Designing a nanobody against a bacterial GDSL-like lipase

A tryptophan sits on a helix of this bacterial GDSL-like Lipase/Acylhydrolase, followed by two acidic residues. That helix, a second helix and the nearby loops form most of the site our nanobody (VHH) faces. All structures here are computed, and so is every verdict on whether binding rises, falls or holds; nothing is measured.

Target sequence: MLVREACVFGDSIARGVILDDQGSYKPLKDCFASLAAEELGVALINKARFGCTIAKGREIIERTLDRFLGKSKEPVFDYVFLEFGGNDCDFRWDEISVRPHAQHLPATPPELFVKHYSEVIEELRARGLKPILLTLPPLVAERYFAWFTRTGLDQEAILMWLGDVEFIYRWHESYSCLVWEIGEKYDAPVIDIRKSFLEQRNYQRFLCKDGIHPNVEGHSLIKAEIVAFARQHLVES

Starting nanobody: QVQLQESGGGLVQPGGSLRLSCAASGSISSLWVVGWYRQPPGKQREWVATILRSGVIKYADSVKGRFAISRDNAKNTVYLQMNDLKPEDTAVYYCNAADRFFDSWGQGTQVTVSS

A model of the two together, with the target as the first chain:
């Protein structure tokens, strides 16, 4: 039995957005999702969106499901890949720059991230779809810090709030842990693309200058992991 | 992404004044920073002034007390009032608006300070 189509929801990483040599963000035609779909022989519906959080992703999912199910009695796709967390865990760095001694929350605090993600899984399953969760590619904290402070933010103030620059990395990693915990709770498959990067001696070479978006080689790395997972767990004879 | 267009540059004598304007194609109120940079002849682009979303204003030491940055969010416009101009202020002036990912630049306006 063949998977005829797959749907992807997520943020700029799943959209295939990279930072080019001129410092501009652009979509990569041969992003990991497109390459994996081509190699597996499936049609891809990519609904990922630059800057997307899980809350916004939930809205996009609901609209997408209403449109597709309202037109057909059977779903066009069985598997739904979910790639969220990178924007959810991020902070309002411009506010921290001004008030480093105040309390600051990420865009989606951990409890709310888990709540939204859980509800997305439940909604997909209620419609007969099979969610598959992706962990986050690791970021390069020093590179990302340099990137977002390039705008003129107060580096010393932000470092005071952070304690050290590597808090950015540890906090981001904690959301990959949340994705794993959600996958375990719901018995939903998790593709560990994070591990694919961490096994590399110099994983930093797989990320763009901004320290958070996989580059072309990083997309190849993610694609290989997805294809391997799909052939082991999703392909039927 | 917001598009930016500068105006108000020109030729002025030392000690004179100019006011630069930067019109944005959309809202600038949510962006992290809006500001001005300049590129003197034969030199790299350098920072001049910034307004953070919070309202905090910062200036480069070389222009403090002579330049004033402001913005009008209702008109999506950023201004740079330049007083007591010196020959060293001769440059192409660029408007910039940025947040975490996006970094928008105008095409620049020439300011020449010469007697």
């Amino acid at each position: 039995m063949l998977v005829r189509e797959a749907c992807v929801f997520g943020d700029s990483i799943a959209r295939g957005v990279i930072l080019d040599d001129q410092g501009s963000y652009k979509p990569l035609k041969d992003c990991f999702a497109s390459l994996a779909a081509e190699e597996l022989g499936v049609a891809l519906i990519n609904k990922a969106r630059f800057g997307c959080t899980i809350a916004k992703g939930r809205e996009i999912i609901e609209r997408t499901l209403d449109r597709f199910l309202g037109k057909s009695k059977e779903p066009v796709f069985d598997y739904v890949f979910l790639e969220f967390g990178g924007n959810d865990c991020d902070f309002r760095w411009d506010e921290i720059s001004v008030r480093p001694h105040a309390q600051h929350l990420p865009a989606t605090p951990p409890e709310l991230f888990v709540k939204h993600y859980s509800e997305v899984i439940e909604e997909l399953r209620a419609r007969g779809l099979k969610p598959i969760l992706l962990t986050l590619p690791p970021l390069v904290a020093e590179r990302y810090f340099a990137w977002f402070t390039r705008t003129g933010l107060d580096q010393e103030a932000i470092l005071m709030w952070l304690g050290d620059v590597e808090f950015i990395y540890r906090w981001h990693e904690s959301y990959s842990c949340l994705v794993w915990e959600i996958g375990e709770k719901y018995d939903a498959p998790v593709i560990d693309i994070r591990k694919s990067f961490l096994e590399q001696r110099n994983y930093q070479r797989f990320l763009c200058k901004d320290g958070i978006h996989p580059n072309v080689e990083g997309h190849s790395l993610i694609k290989a992991e997805i294809v391997a997972f799909a052939r082991q767990h999703l392909v039927e004879s | 992404q917001v598009q930016l267009q500068e105006s108000g540059g020109g030729l002025v004598q030392p000690g004179g004044s100019l006011r630069l304007s930067c019109a944005a194609s959309g809202s600038i109120s949510s962006l992290w920073v809006v500001g001005w940079y300049r590129q003197p002849p034969g030199k790299q682009r350098e920072w001049v002034a910034t307004i953070l979303r919070s309202g905090v204003i910062k200036y480069a030491d070389s222009v403090k007390g002579r330049f004033a940055i402001s913005r009008d969010n209702a008109k999506n416009t950023v201004y740079l009032q330049m007083n007591d101009l010196k020959p060293e202020d001769t440059a192409v002036y660029y408007c910039n608006a940025a947040d975490r990912f996006f970094d928008s630049w105008g095409q620049g306006t020439q300011v020449t300070v010469s007697s």

Numbering runs sequentially along each chain rather than by an antibody scheme. Substitutions are always in the nanobody, and each variant is made from and compared with the incumbent, the best design so far.

Problem. In CDR2, Ser54 rests against the target's Val98, while Lys58 has no steady contact. What does Ser54→Tyr + Lys58→Arg do?

Solution. Computed binding goes down sharply. The variant has no reliable pose, and this pair alone cannot show which substitution is responsible.

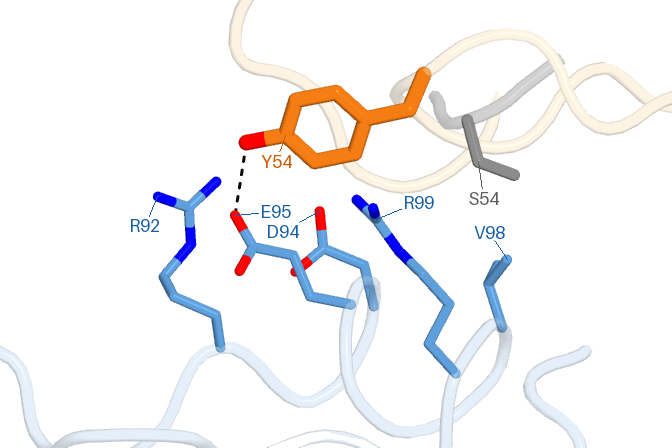
Ser54→Tyr near target Asp94, Glu95 and Val98, with the old side chain gray, the new one orange and target residues blue. Only one of the repeated predictions is pictured each time, with dashes for its possible hydrogen bonds; the text follows the consensus of the predictions, so the two can differ.

Problem. Arg100 in CDR3 forms a salt bridge with the target's Asp90 and hydrogen bonds to its Asn87 and Tyr144, while its backbone bonds to target Trp147 and Arg150. Ser54 touches target Val98. How does Ser54→Ala + Arg100→Tyr fare?

Solution. The result is a large predicted loss, with no dependable pose. Removing the charge that pairs with Asp90 is a plausible cause, though the substitutions are not separated.

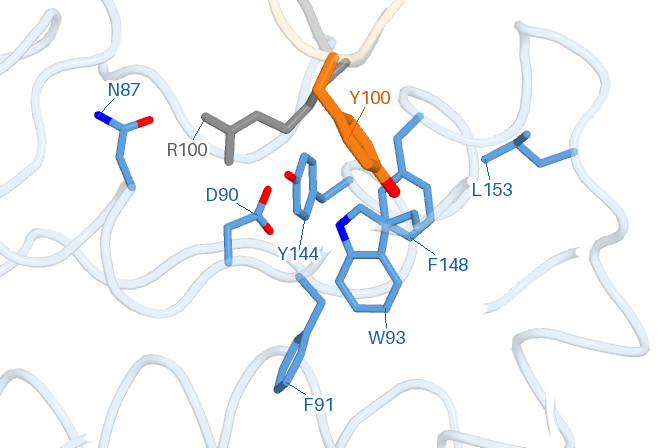
Arg100→Tyr, laid onto the earlier design's pose, near target Asn87, Asp90 and Tyr144.

Problem. Ser54 still lies against target Val98. What happens with Ser54→Tyr alone?

Solution. It is strongly disfavored by the calculation, and again the nanobody cannot be placed confidently. In this background tyrosine suffices to cause the loss, but there are no contacts to tell us why.

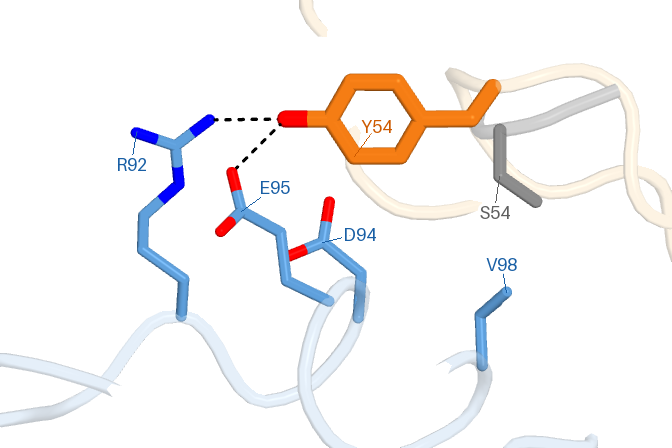
Ser54→Tyr near target Arg92, Asp94, Glu95 and Val98.

Problem. Val33 in CDR1 packs against the target's Thr151, and Lys58 has no regular partner. What follows from Val33→Thr + Lys58→Arg?

Solution. The modelled interaction gets stronger, and this variant becomes the incumbent. Thr33 keeps the packing and adds a hydrogen bond to the backbone of Thr151, which valine's side chain cannot make. Arg58 bonds to the backbone of target Gly152 and lies against target Asp154. The nanobody's Phe102 also picks up target Tyr25. Both substitutions plausibly help by pairing exposed backbone, but neither can claim the credit alone.

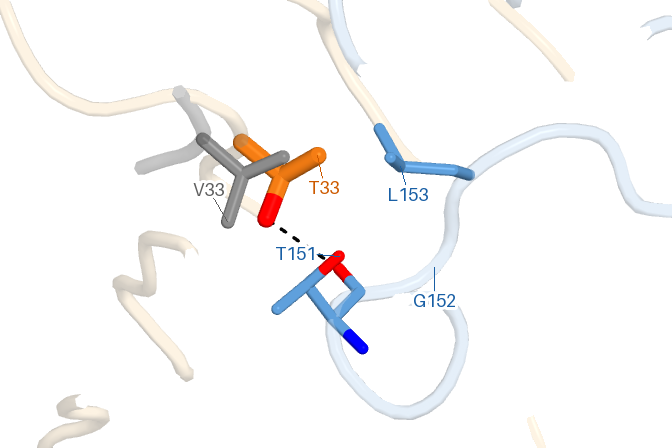
Val33→Thr beside target Thr151, Gly152 and Leu153.

Problem. Phe102 in CDR3 now packs against the target's Tyr25 and Phe50. What is the effect of Phe102→Tyr?

Solution. Computed binding goes up, and the substitution is kept. Yet Tyr102 only grazes target Arg150, Ser54 loosens from target Val98, and Phe101 loses a backbone hydrogen bond to Arg150. The contacts do not explain this gain.

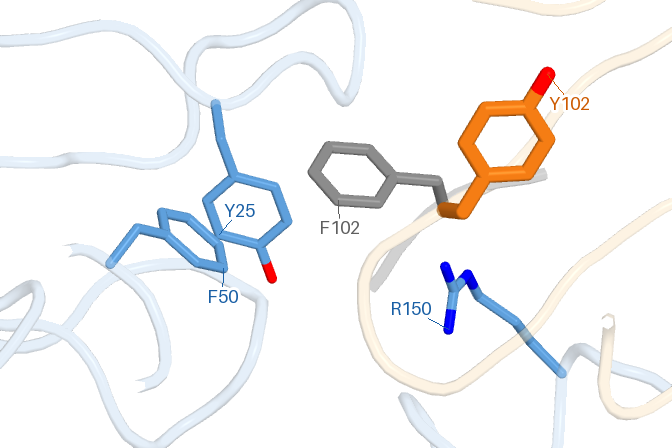
Phe102→Tyr with target Tyr25, Phe50 and Arg150.

Problem. Arg100 holds its salt bridge to target Asp90 and its surrounding hydrogen bonds. How does Arg100→His compare?

Solution. The modelled interaction gets much weaker, and no trustworthy pose emerges. Histidine, like tyrosine, lacks arginine's flexible reach and dependable positive charge, which this acidic spot probably requires.

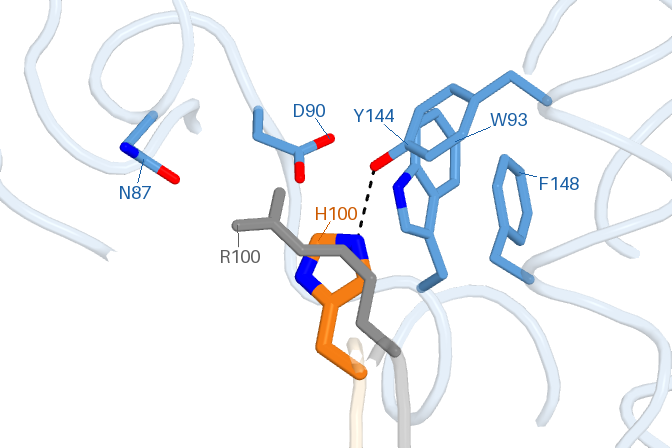
Arg100→His among target Asn87, Asp90, Trp93, Tyr144 and Phe148.

Problem. In the incumbent, which carries Thr33, Arg58 and Tyr102, Ser54 only brushes target Val98. What does Ser54→Tyr do here?

Solution. This time it is predicted to be beneficial, and it joins the incumbent. Tyr54 hydrogen bonds to the target's Glu95 and packs against Glu95, Val98 and Arg99. Elsewhere, the nanobody's Arg53 meets Val98, Tyr102 reaches target Tyr25, and Phe101 regains its backbone bond. A ring with a polar tip seems to suit this partly greasy, partly charged surface. Since it failed earlier, the benefit apparently depends on the intervening substitutions, perhaps because they steady the pose.

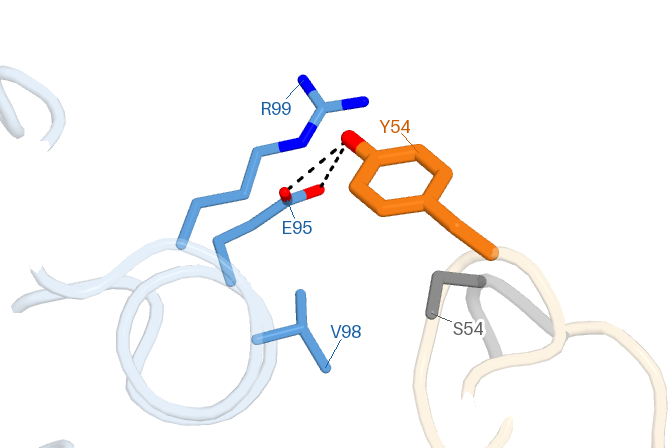
Ser54→Tyr beside target Glu95, Val98 and Arg99.

Problem. Ala98 in the nanobody's CDR3 packs against target Thr151. What comes of Ala98→Gly?

Solution. It is predicted to be neutral, so the incumbent stands. Gly98 has no lasting contact and the nanobody's Trp32 leaves target Phe148, but Thr33 and framework Tyr37 gain hydrogen bonds to target Thr151, and Tyr37 another to target Arg150. These shifts may roughly cancel.

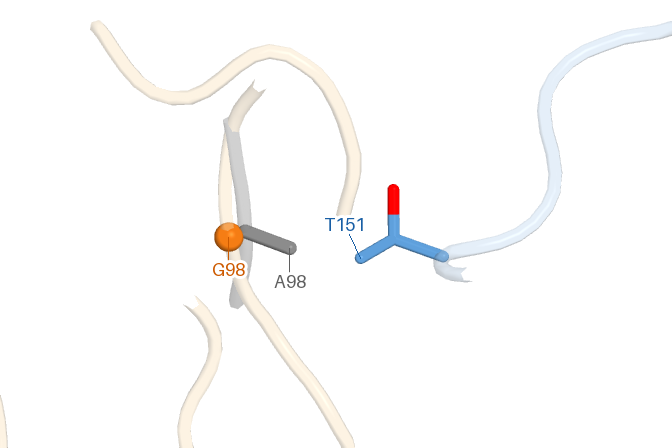
Ala98→Gly next to target Thr151.

Problem. Tyr54 spans the target's Glu95, Val98 and Arg99. What does Tyr54→Asn do?

Solution. Computed binding falls steeply. Asn54 touches only Val98, and the contacts that Arg53 and Phe101 gained alongside tyrosine disappear. Asparagine can hydrogen bond, but is probably too short to reach Glu95 or cover the same surface.

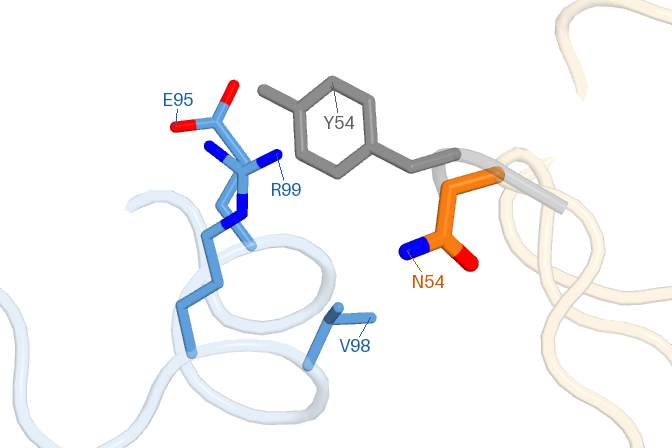
Tyr54→Asn with target Glu95, Val98 and Arg99.

Problem. Asp99 in CDR3 makes only glancing contact with the target's Arg150 and Thr151. How does Asp99→Phe fare?

Solution. The calculation strongly disfavors it and finds no reliable pose. The slight contacts do not account for this; aspartate may support the shape of CDR3, or the ring may not fit.

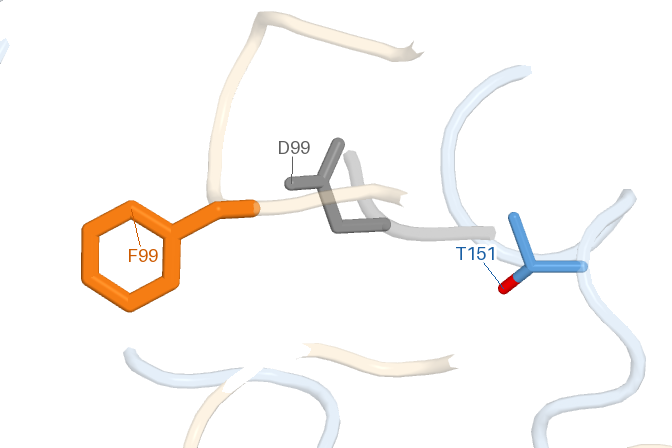
Asp99→Phe near target Thr151.

Problem. Trp32 in CDR1 packs against the target's Trp93, Asp94, Phe148, Thr151 and Leu153. What is the effect of Trp32→Asn?

Solution. It is predicted to be highly deleterious. Asn32 retains only Asp94, and both Thr33 and Arg100 lose a hydrogen bond, despite some new contacts elsewhere. A small polar side chain likely leaves this largely hydrophobic patch uncovered.

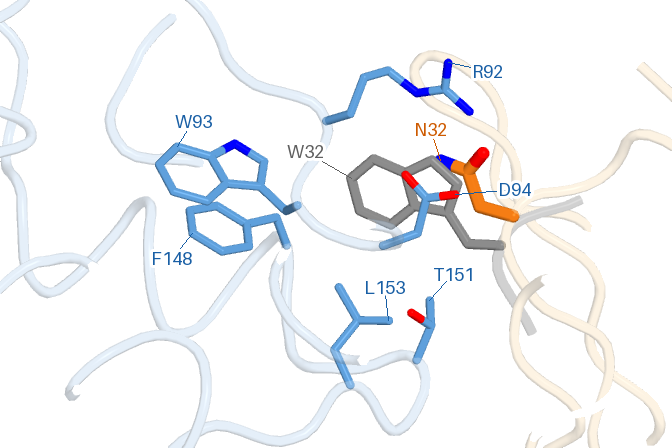
Trp32→Asn facing target Trp93, Asp94, Phe148 and Leu153.

Problem. With Trp32 on that same patch, what happens with Trp32→Phe?

Solution. This also brings a large predicted loss. Phe32 keeps target Trp93, Asp94 and Leu153 but misses Phe148 and Thr151. In CDR2, Leu52 and Arg53 part from target Val98, and Tyr54 loses its bond to target Glu95. Aromatic character seems insufficient without the breadth of tryptophan's two rings.

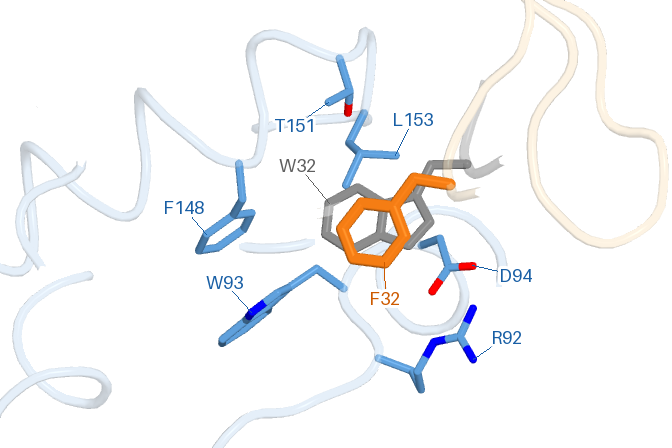
Trp32→Phe facing target Trp93, Phe148, Thr151 and Leu153.

Problem. Tyr54 bonds to target Glu95 and lies across its neighbors Val98 and Arg99. What follows from Tyr54→Ala?

Solution. The modelled interaction becomes far weaker. Ala54 scarcely reaches Val98, and the nanobody's Arg53, Phe101 and Tyr102 each lose a contact. As with asparagine, a short side chain apparently cannot replace the ring in this background.

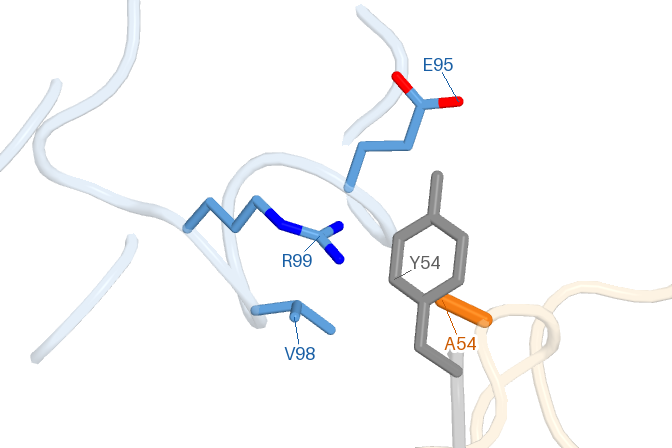
Tyr54→Ala with target Glu95, Val98 and Arg99.

Problem. Ile57 in CDR2 has no steady contact with the target. What does Ile57→Leu do?

Solution. It gives a predicted gain and is carried forward. Leu57 has no steady contact either, but the nanobody's Tyr37 now bonds to the backbone of target Arg150 and its Thr50 packs against target Gly152, while Phe101 loses its backbone bond. The effect is presumably indirect, perhaps a small shift in how CDR2 sits.

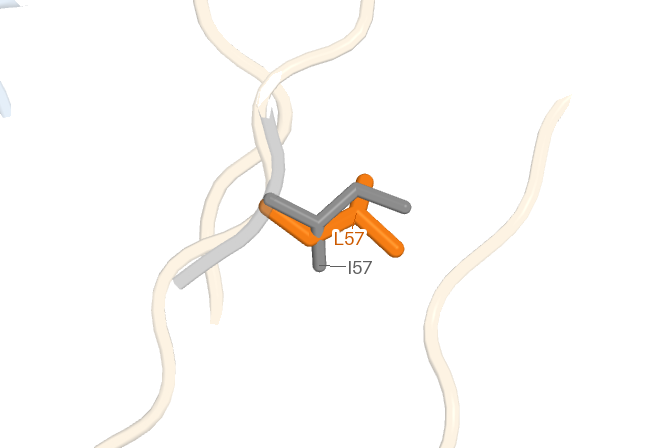
Ile57→Leu, with no target residue close enough to be drawn.

Problem. Phe101 in CDR3 nestles against the target's Tyr25, Phe50 and Ile212. How does Phe101→His compare?

Solution. Computed binding goes down markedly. His101 keeps only Phe50, Trp32 loses target Phe148, and Arg100 loses its backbone bonds to target Trp147 and Arg150. The smaller, more polar ring probably suits this hydrophobic cluster poorly and unsettles the loop.

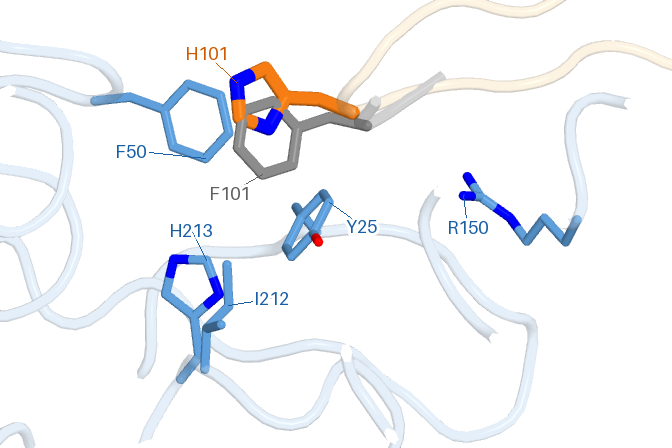
Phe101→His among target Tyr25, Phe50 and Ile212.

The best design overall carries Val33→Thr + Ser54→Tyr + Ile57→Leu + Lys58→Arg + Phe102→Tyr. Its predicted binding is far stronger than the starting design's, and its interface is modelled with confidence.

Final nanobody: QVQLQESGGGLVQPGGSLRLSCAASGSISSLWTVGWYRQPPGKQREWVATILRYGVLRYADSVKGRFAISRDNAKNTVYLQMNDLKPEDTAVYYCNAADRFYDSWGQGTQVTVSS

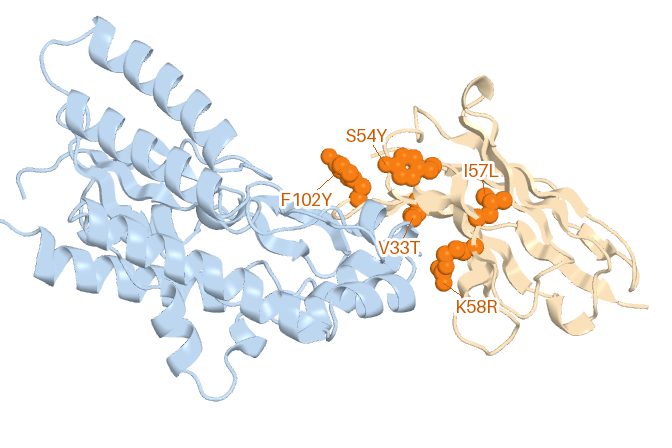
The final complex, with the target pale blue, the nanobody pale orange and side chains that differ from the start as orange spheres.

Against this target, the predictions favor three anchors: tryptophan at nanobody position 32 to cover target Trp93, Phe148 and Leu153; arginine at 100 to pair with target Asp90; and phenylalanine at 101 against target Tyr25, Phe50 and Ile212. Salt bridges from the nanobody's Arg53 to target Asp94 and its Asp103 to target Arg150 persist, though neither residue is varied.

Around these anchors, the calculations favor Thr33 and Arg58 together, donating hydrogen bonds to the target's backbone at Thr151 and Gly152. They favor tyrosine at 54, reaching target Glu95, but only in the background that already has Thr33, Arg58 and Tyr102. Tyr102 and Leu57 are preferred for less evident reasons, and nanobody position 98 accepts alanine or glycine. The predictions argue against shrinking the aromatic side chains at 32, 54 and 101, replacing Arg100 with a ring, or putting phenylalanine in place of Asp99.